# Interface chemistry of an antibody Fv designed against 4a-hydroxytetrahydrobiopterin dehydratase

The target was 4a-hydroxytetrahydrobiopterin dehydratase from Bacillales: MEDVKVQAEKMDGWSVENEVVIRKFKFVKYLDGISFAEKIGTYAESVQHHPFISIDYTTVTVSWTTHSKNALTEKDIAAAKACNNLYRLFN

The starting antibody Fv was: VH: QVQLVQSGAEVKKPGASVKVSCKAFGYSFLFHRMHWVRQAPGQGLEWVGWIVPYFGRTNYAQKFQGRVTMTRDTSISTAYMELSRLRSDDTAVYYCARGGEYNPAIDIWGQGTMVTVSS VL: DIQMTQSPSSVSASVGDRVTIACRASESIDDSLNWYQQRPGKAPQLLIYAADTLQSGVPSRFSGSGSGTDFTLTINSLQPEDFATYYCQQDDKAPLTFGGGTKLEIK

This is the structural model for those sequences.
Amino acid sequence: MEDVKVQAEKMDGWSVENEVVIRKFKFVKYLDGISFAEKIGTYAESVQHHPFISIDYTTVTVSWTTHSKNALTEKDIAAAKACNNLYRLFN
Amino acid sequence: QVQLVQSGAEVKKPGASVKVSCKAFGYSFLFHRMHWVRQAPGQGLEWVGWIVPYFGRTNYAQKFQGRVTMTRDTSISTAYMELSRLRSDDTAVYYCARGGEYNPAIDIWGQGTMVTVSS
Amino acid sequence: DIQMTQSPSSVSASVGDRVTIACRASESIDDSLNWYQQRPGKAPQLLIYAADTLQSGVPSRFSGSGSGTDFTLTINSLQPEDFATYYCQQDDKAPLTFGGGTKLEIK
Repeated sequence: MEDVKVQAEKMDGWSVENEVVIRKFKFVKYLDGISFAEKIGTYAESVQHHPFISIDYTTVTVSWTTHSKNALTEKDIAAAKACNNLYRLFN
Repeated sequence: QVQLVQSGAEVKKPGASVKVSCKAFGYSFLFHRMHWVRQAPGQGLEWVGWIVPYFGRTNYAQKFQGRVTMTRDTSISTAYMELSRLRSDDTAVYYCARGGEYNPAIDIWGQGTMVTVSS
Repeated sequence: DIQMTQSPSSVSASVGDRVTIACRASESIDDSLNWYQQRPGKAPQLLIYAADTLQSGVPSRFSGSGSGTDFTLTINSLQPEDFATYYCQQDDKAPLTFGGGTKLEIK
């Protein structure tokens, strides 16, 4: 199993900053960004691991970290991949 | 509970077109890719393409580009695949199949629709 | 296009045996590899996704491993219902592509 930081660096569109992975998602329609954020929330509840989500018009910024560890964990990697997979449905 | 139900078997002549339907039950139709995959008798699985029902956006395997059209009617949760200029090697079972939202894997398959192309 | 090569094309085995099926991708697909089982006359069913994650409802005697280009499906203690054809399939990039299948036959 690869080191979590190495996995984080491979993920399309995500940047790694201070044990946090961050990605901005762009949308054509404002309400598509809202729908995306809602579906990310549904994922988060199902796995009991929650992101920071910021919505600025048609840009949705999502960041993941594992607060209990003050670090990135496999949960953050899985969540970031889930976001990427979901976003492909919006493009 | 989650289920995909396809239209019945079709017999066609070379040069004709066929349109297969796939009605979805028990889940939110709009944000799951609908794949079409075919299997000629005694052969393996071949991906034809997908449609994203919300946007109507499609992606086709190069082999079918120009002959296949995938559409949907979101009001009845139904996807369609139309294949034109049929030839005998298009004889196959055609499956619709659902992809996941958070994991793209195909997790639910329709029962299949046999399309036979013969003179 | 990403080519998926399965081996062997067929295997004969007995109930209770362990069987291993290999799948190789022509380029790295990370863990974007799925395994399907198809019983005669039936639609395929998802067994494993993301290389090693067991689909809900699939018996624990099925397991998957690998990443990058080389992947393995393992079936422990074969049961009569496991005699079927198995396909690997990548979902890293369109066009989605399947391996040629492995027919598992009773010995």

The site comprised target helical residues within D32–Y43 and K81–F90, together with loop residues V28, K29 and N91. Binder residues are marked HC (heavy chain) or LC (light chain), and numbering is sequential along each chain. All structures and effects on binding were computed, not measured in a laboratory.

## 1. HC E101G and LC D31W

HC E101, in CDR-H3, formed a salt bridge with target K39, shared a backbone hydrogen bond with L86 and lay against L89. LC D31, in CDR-L1, paired with target K81. The edits were predicted to worsen binding and were discarded. No reliable pose emerged, possibly because both salt-bridging carboxylates were gone.

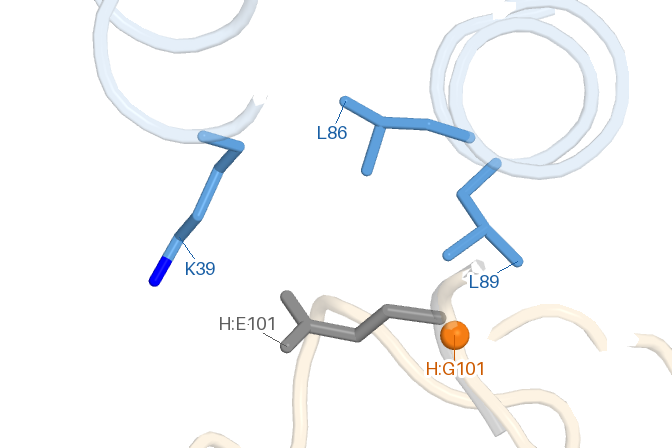
HC E101G beside target K39, L86 and L89, with the old side chain gray, the new orange and the target's residues blue. The close-ups each come from a single predicted structure, whose polar contacts are dashed; the text goes by what most predictions agree on, which may be fewer bonds.

## 2. HC G100A

HC G100, in CDR-H3, grazed target L89. Carrying alanine, the binder was expected to bind much like the current lead, which was retained. The methyl group found no steady partner, while the HC F55 contact with target L89 and the HC E101 hydrogen bond disappeared.

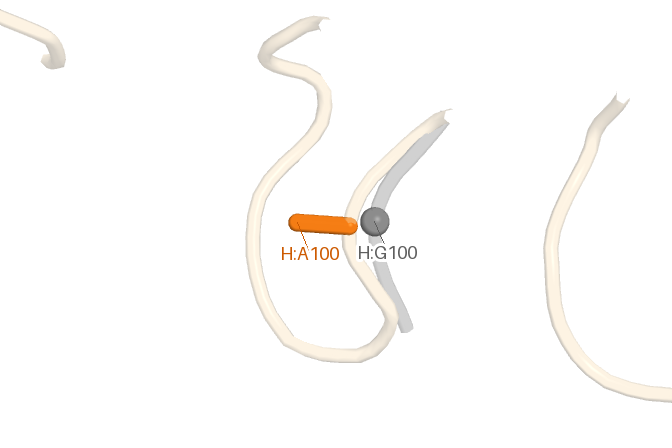
HC G100A, with no target residue near enough to draw.

## 3. HC Y102R and N103M

In CDR-H3, HC Y102 nestled among target K39, Y43, A82 and L86, hydrogen-bonding to the K39 backbone and, through its own backbone, to N85. HC N103 brushed target N85. In this variant, predicted binding was far weaker than in the current lead. No dependable pose was found; arginine may have suited the largely nonpolar niche poorly.

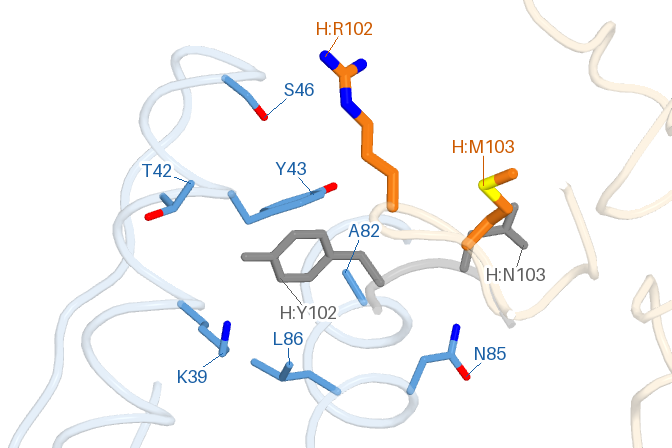
HC Y102R and N103M, overlaid on the earlier pose, near target K39, Y43, N85 and L86.

## 4. HC R57N and Y102N

HC R57, in CDR-H2, hydrogen-bonded to the backbone of target R88 and N91, while HC Y102 filled its niche. These edits greatly worsened modelled binding and were dropped. The pose was uncertain, but asparagine probably lacked both arginine's reach and tyrosine's packing surface.

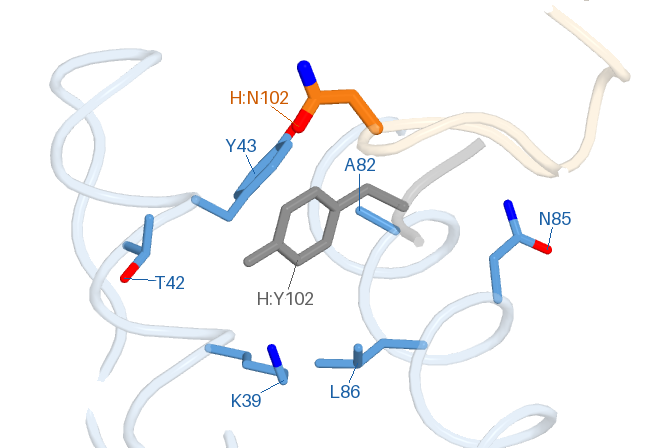
HC Y102N, overlaid on the earlier pose, near target K39, Y43, A82 and L86.

## 5. HC P104N

HC P104, in CDR-H3, made only glancing contact with target N85. Carrying asparagine, the binder was predicted to bind better and became the current lead. The contact remained marginal, and HC R33, F55 and R57 each lost some packing, so contacts did not explain the gain. Removing proline may have relaxed the loop.

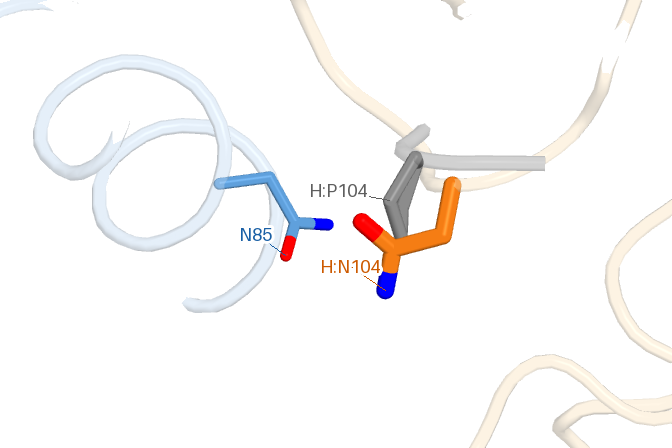
HC P104N beside target N85.

## 6. HC Y102L, N103T and N104A

HC Y102 occupied its niche, while HC N103 and N104 skimmed target N85. In the triple variant, computed binding was far weaker than in the current lead. No trustworthy pose resulted. Leucine, although hydrophobic, perhaps could not replace a flat ring bearing a hydroxyl.

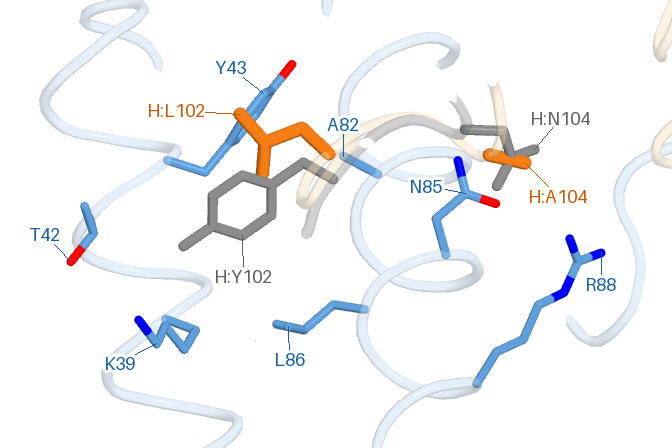
HC Y102L and N104A near target K39, Y43, N85 and R88.

## 7. HC R57E and N103H

HC R57 bonded to the backbone of target R88 and N91, and HC N103 bordered target N85. The edits were predicted to weaken binding and were set aside. Histidine remained peripheral, and glutamate held no steady contact, plausibly because a carboxylate cannot donate hydrogen bonds to backbone carbonyls.

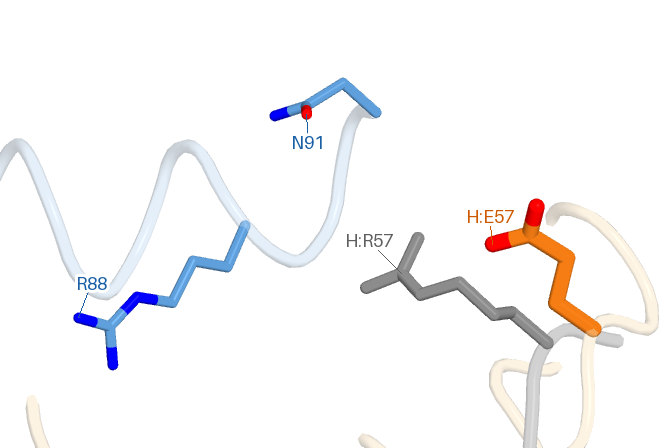
HC R57E beside target R88 and N91.

## 8. HC Y102M and N104Q

HC Y102 supplied packing and hydrogen bonds, whereas HC N104 scarcely reached target N85. With both replaced, the binder was expected to bind far worse than the current lead. It could not be placed reliably, suggesting that flexible methionine was another poor substitute for tyrosine.

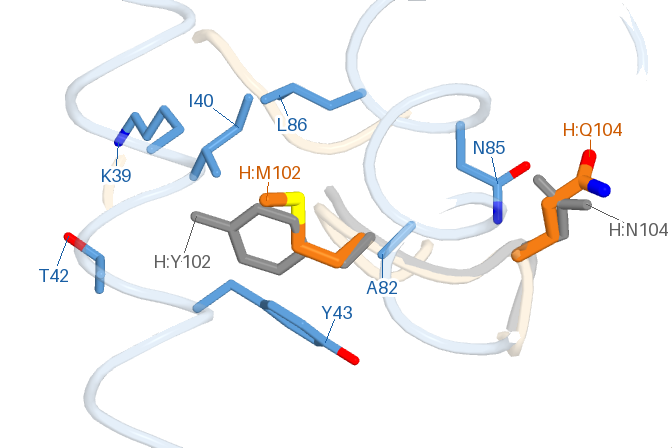
HC Y102M and N104Q near target K39, Y43, N85 and L86.

## 9. HC Y54K and F55Y

In CDR-H2, HC Y54 touched and hydrogen-bonded to target D32, and HC F55 rested on target F90 and N91. In this variant, predicted binding was stronger, making it the current lead. HC K54 formed a salt bridge with target D32 and leaned on F90; HC Y55 preserved the ring's packing and added a hydrogen bond to the same aspartate. Engaging that carboxylate twice probably helped, although HC R33 now lay near the like-charged target R88.

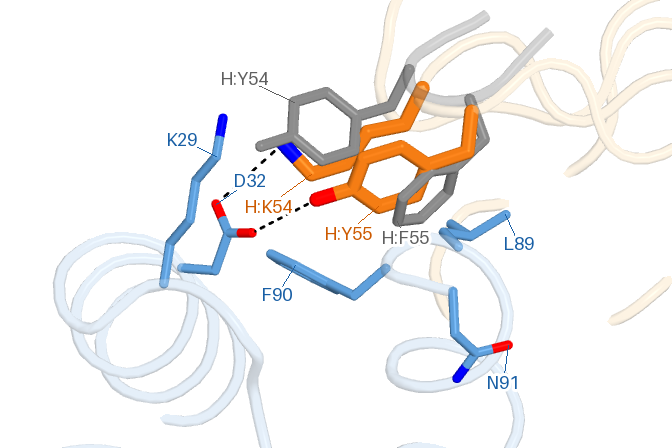
HC Y54K and F55Y near target D32, F90 and N91.

## 10. HC E101H and Y102F

HC E101 paired with the charge of target K39, and HC Y102 bonded to that lysine's backbone. The edits sharply worsened predicted binding and were rejected. Histidine lay against target K39 and L86, and phenylalanine still filled the niche, but both polar links to K39 vanished. Their loss apparently outweighed a new salt bridge between LC D30 and target K81.

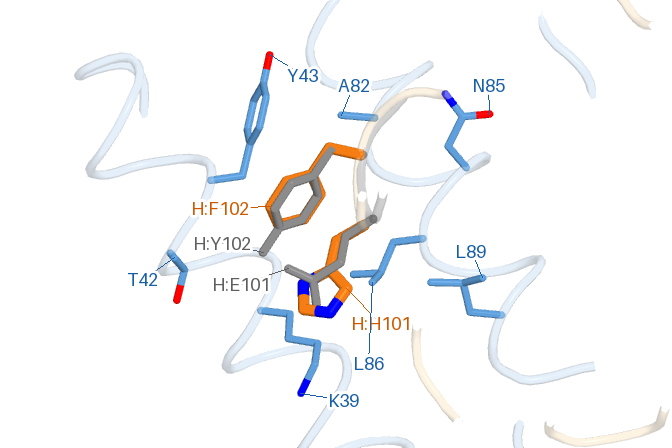
HC E101H and Y102F near target K39, Y43, A82 and L86.

## 11. HC K54H and Y55F

HC K54 and Y55 both engaged target D32 and F90. Carrying these edits, the binder was predicted to bind worse than the current lead. Histidine, usually neutral, hardly reached target D32, and phenylalanine kept its packing without the hydrogen bond. Releasing the aspartate was the likely cost.

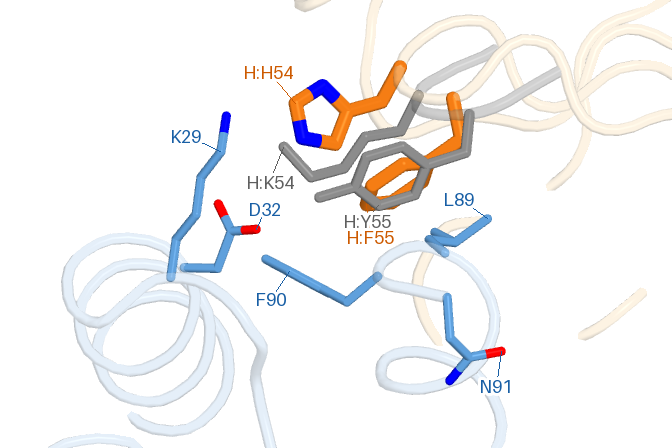
HC K54H and Y55F near target D32, F90 and N91.

## 12. HC R33Y and R57S

HC R33, in CDR-H1, sat near target R88, while HC R57 hydrogen-bonded to target R88 and N91. In this variant, modelled binding was weaker than in the current lead. Tyrosine met target L89, and LC D30 and D31 paired with target K81, but serine only grazed target N91 and HC K54 left target F90. Losing the HC R57 bonds may have outweighed the gains.

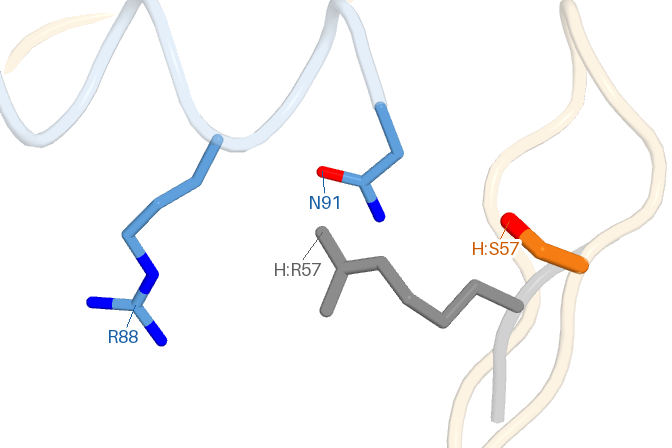
HC R57S beside target R88 and N91.

## 13. HC R33E, HC N104K and LC T53S

HC R33 faced target R88, HC N104 brushed target N85, and LC T53, in CDR-L2, had no steady contact. Together the edits improved predicted binding and were carried forward. HC E33 formed a salt bridge with target R88, against which HC K104 also packed; LC S53 remained unengaged. HC K54 and Y55 gained packing against target D32 and V28, respectively. Turning repulsion into attraction plausibly contributed, though no edit was isolated.

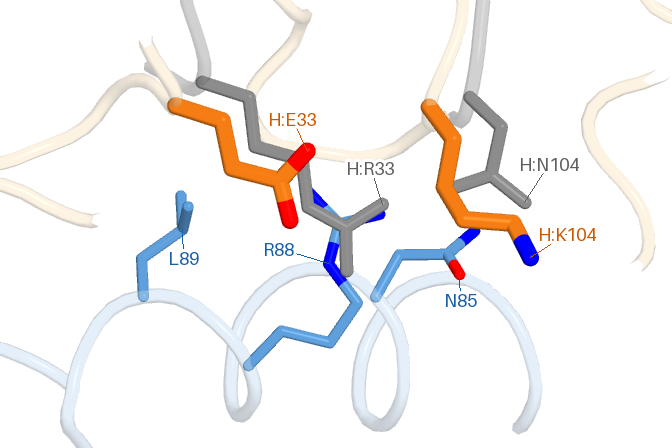
HC R33E and N104K near target N85, R88 and L89.

## 14. HC V52E and K54I

HC V52, in CDR-H2, rested on target L89, while HC K54 engaged target D32 and F90. With these edits, the binder was expected to bind far worse than the current lead. Glutamate scarcely touched target L89, and isoleucine met L89 and F90 but offered no salt bridge. A charge placed beside leucine and another removed from beside aspartate could both have hurt.

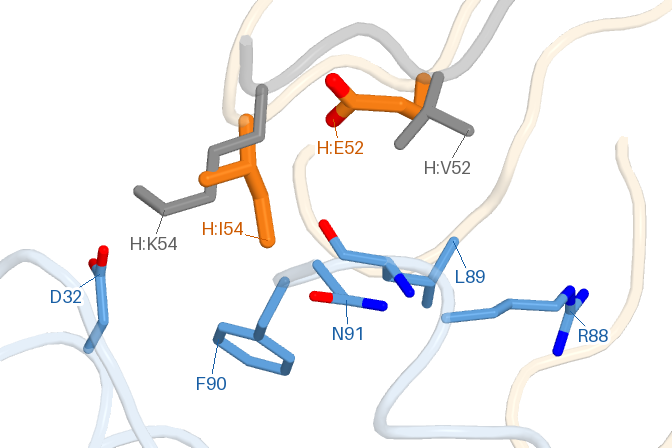
HC V52E and K54I near target D32, L89 and F90.

## 15. HC S28D and K54R

HC S28, in CDR-H1, lacked a steady partner, whereas HC K54 paired with target D32 and touched F90. In this variant, computed binding was stronger, and it became the current lead. Arginine kept the salt bridge and F90 contact and added a hydrogen bond to the backbone of target L89, although HC E101 lost its packing against that leucine. HC D28 remained unengaged, so the extra bond was a plausible, unproven explanation.

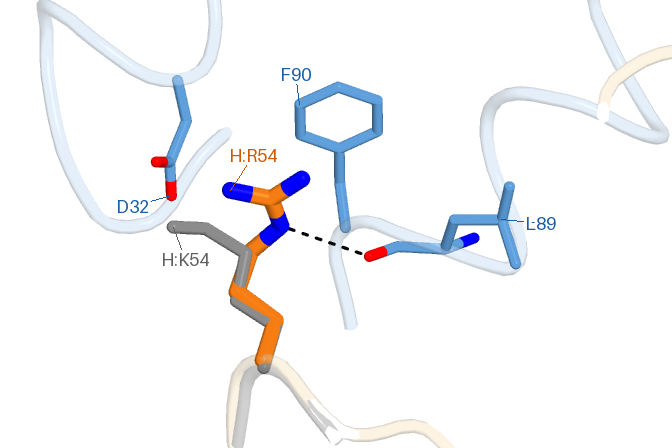
HC K54R beside target D32, L89 and F90.

## 16. HC V52T and R54S

HC V52 lay against target L89, and HC R54 linked target D32, L89 and F90. The edits were predicted to weaken binding greatly and were discarded. Threonine merely skimmed target R88 and N91, and serine L89, suggesting that small polar groups restored neither the packing nor the charge pairing.

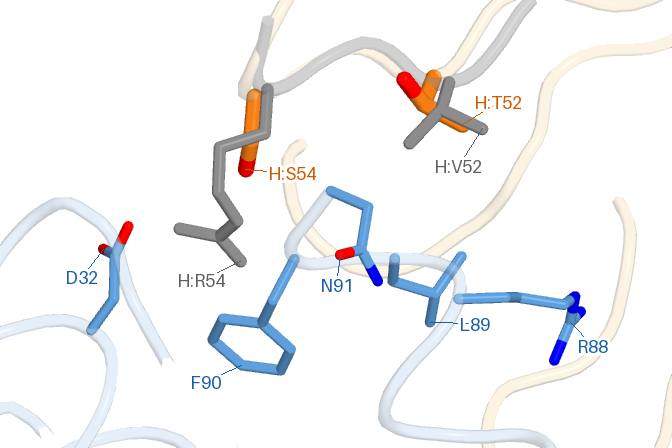
HC V52T and R54S near target D32, R88, L89 and N91.

## The final design and the target's preferences

The best design came from step 15 and carried HC S28D, R33E, Y54R, F55Y and P104K, with LC T53S: VH: QVQLVQSGAEVKKPGASVKVSCKAFGYDFLFHEMHWVRQAPGQGLEWVGWIVPRYGRTNYAQKFQGRVTMTRDTSISTAYMELSRLRSDDTAVYYCARGGEYNKAIDIWGQGTMVTVSS VL: DIQMTQSPSSVSASVGDRVTIACRASESIDDSLNWYQQRPGKAPQLLIYAADSLQSGVPSRFSGSGSGTDFTLTINSLQPEDFATYYCQQDDKAPLTFGGGTKLEIK

It was predicted to bind far better than the starting design, through a confidently modelled interface.

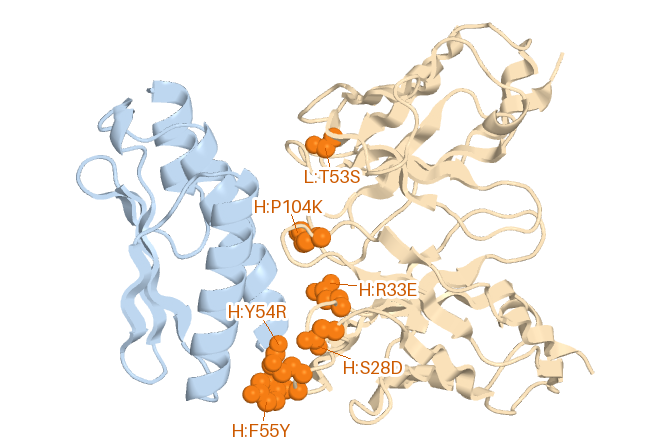
The final complex, with the target pale blue, the binder pale orange and side chains differing from the start as orange spheres.

In CDR-H3, the predictions favored glutamate at HC 101 opposite target K39, and tyrosine at HC 102, combining ring packing with a hydrogen bond to the target backbone. Every variant lacking that tyrosine fared far worse, even with phenylalanine, although each carried other edits too.

In CDR-H2, they favored a long cation at HC 54 and tyrosine at HC 55, both engaging target D32 and F90, with arginine at HC 57 reaching the backbone of target R88 and N91. Nonpolar HC V52 covered target L89, while HC F31, never varied, lay against target K39 and F90. Near target R88, the preferred design had an acid at HC 33 and lysine at HC 104, where asparagine had already outperformed proline.

The predictions argued against short, neutral or acidic replacements for the cations tested at HC 54 and 57 (the acid being tried only at 57), polar residues at HC 52, and giving up the polar links to target K39. Because most edits came in groups, these preferences remained inferences about individual positions.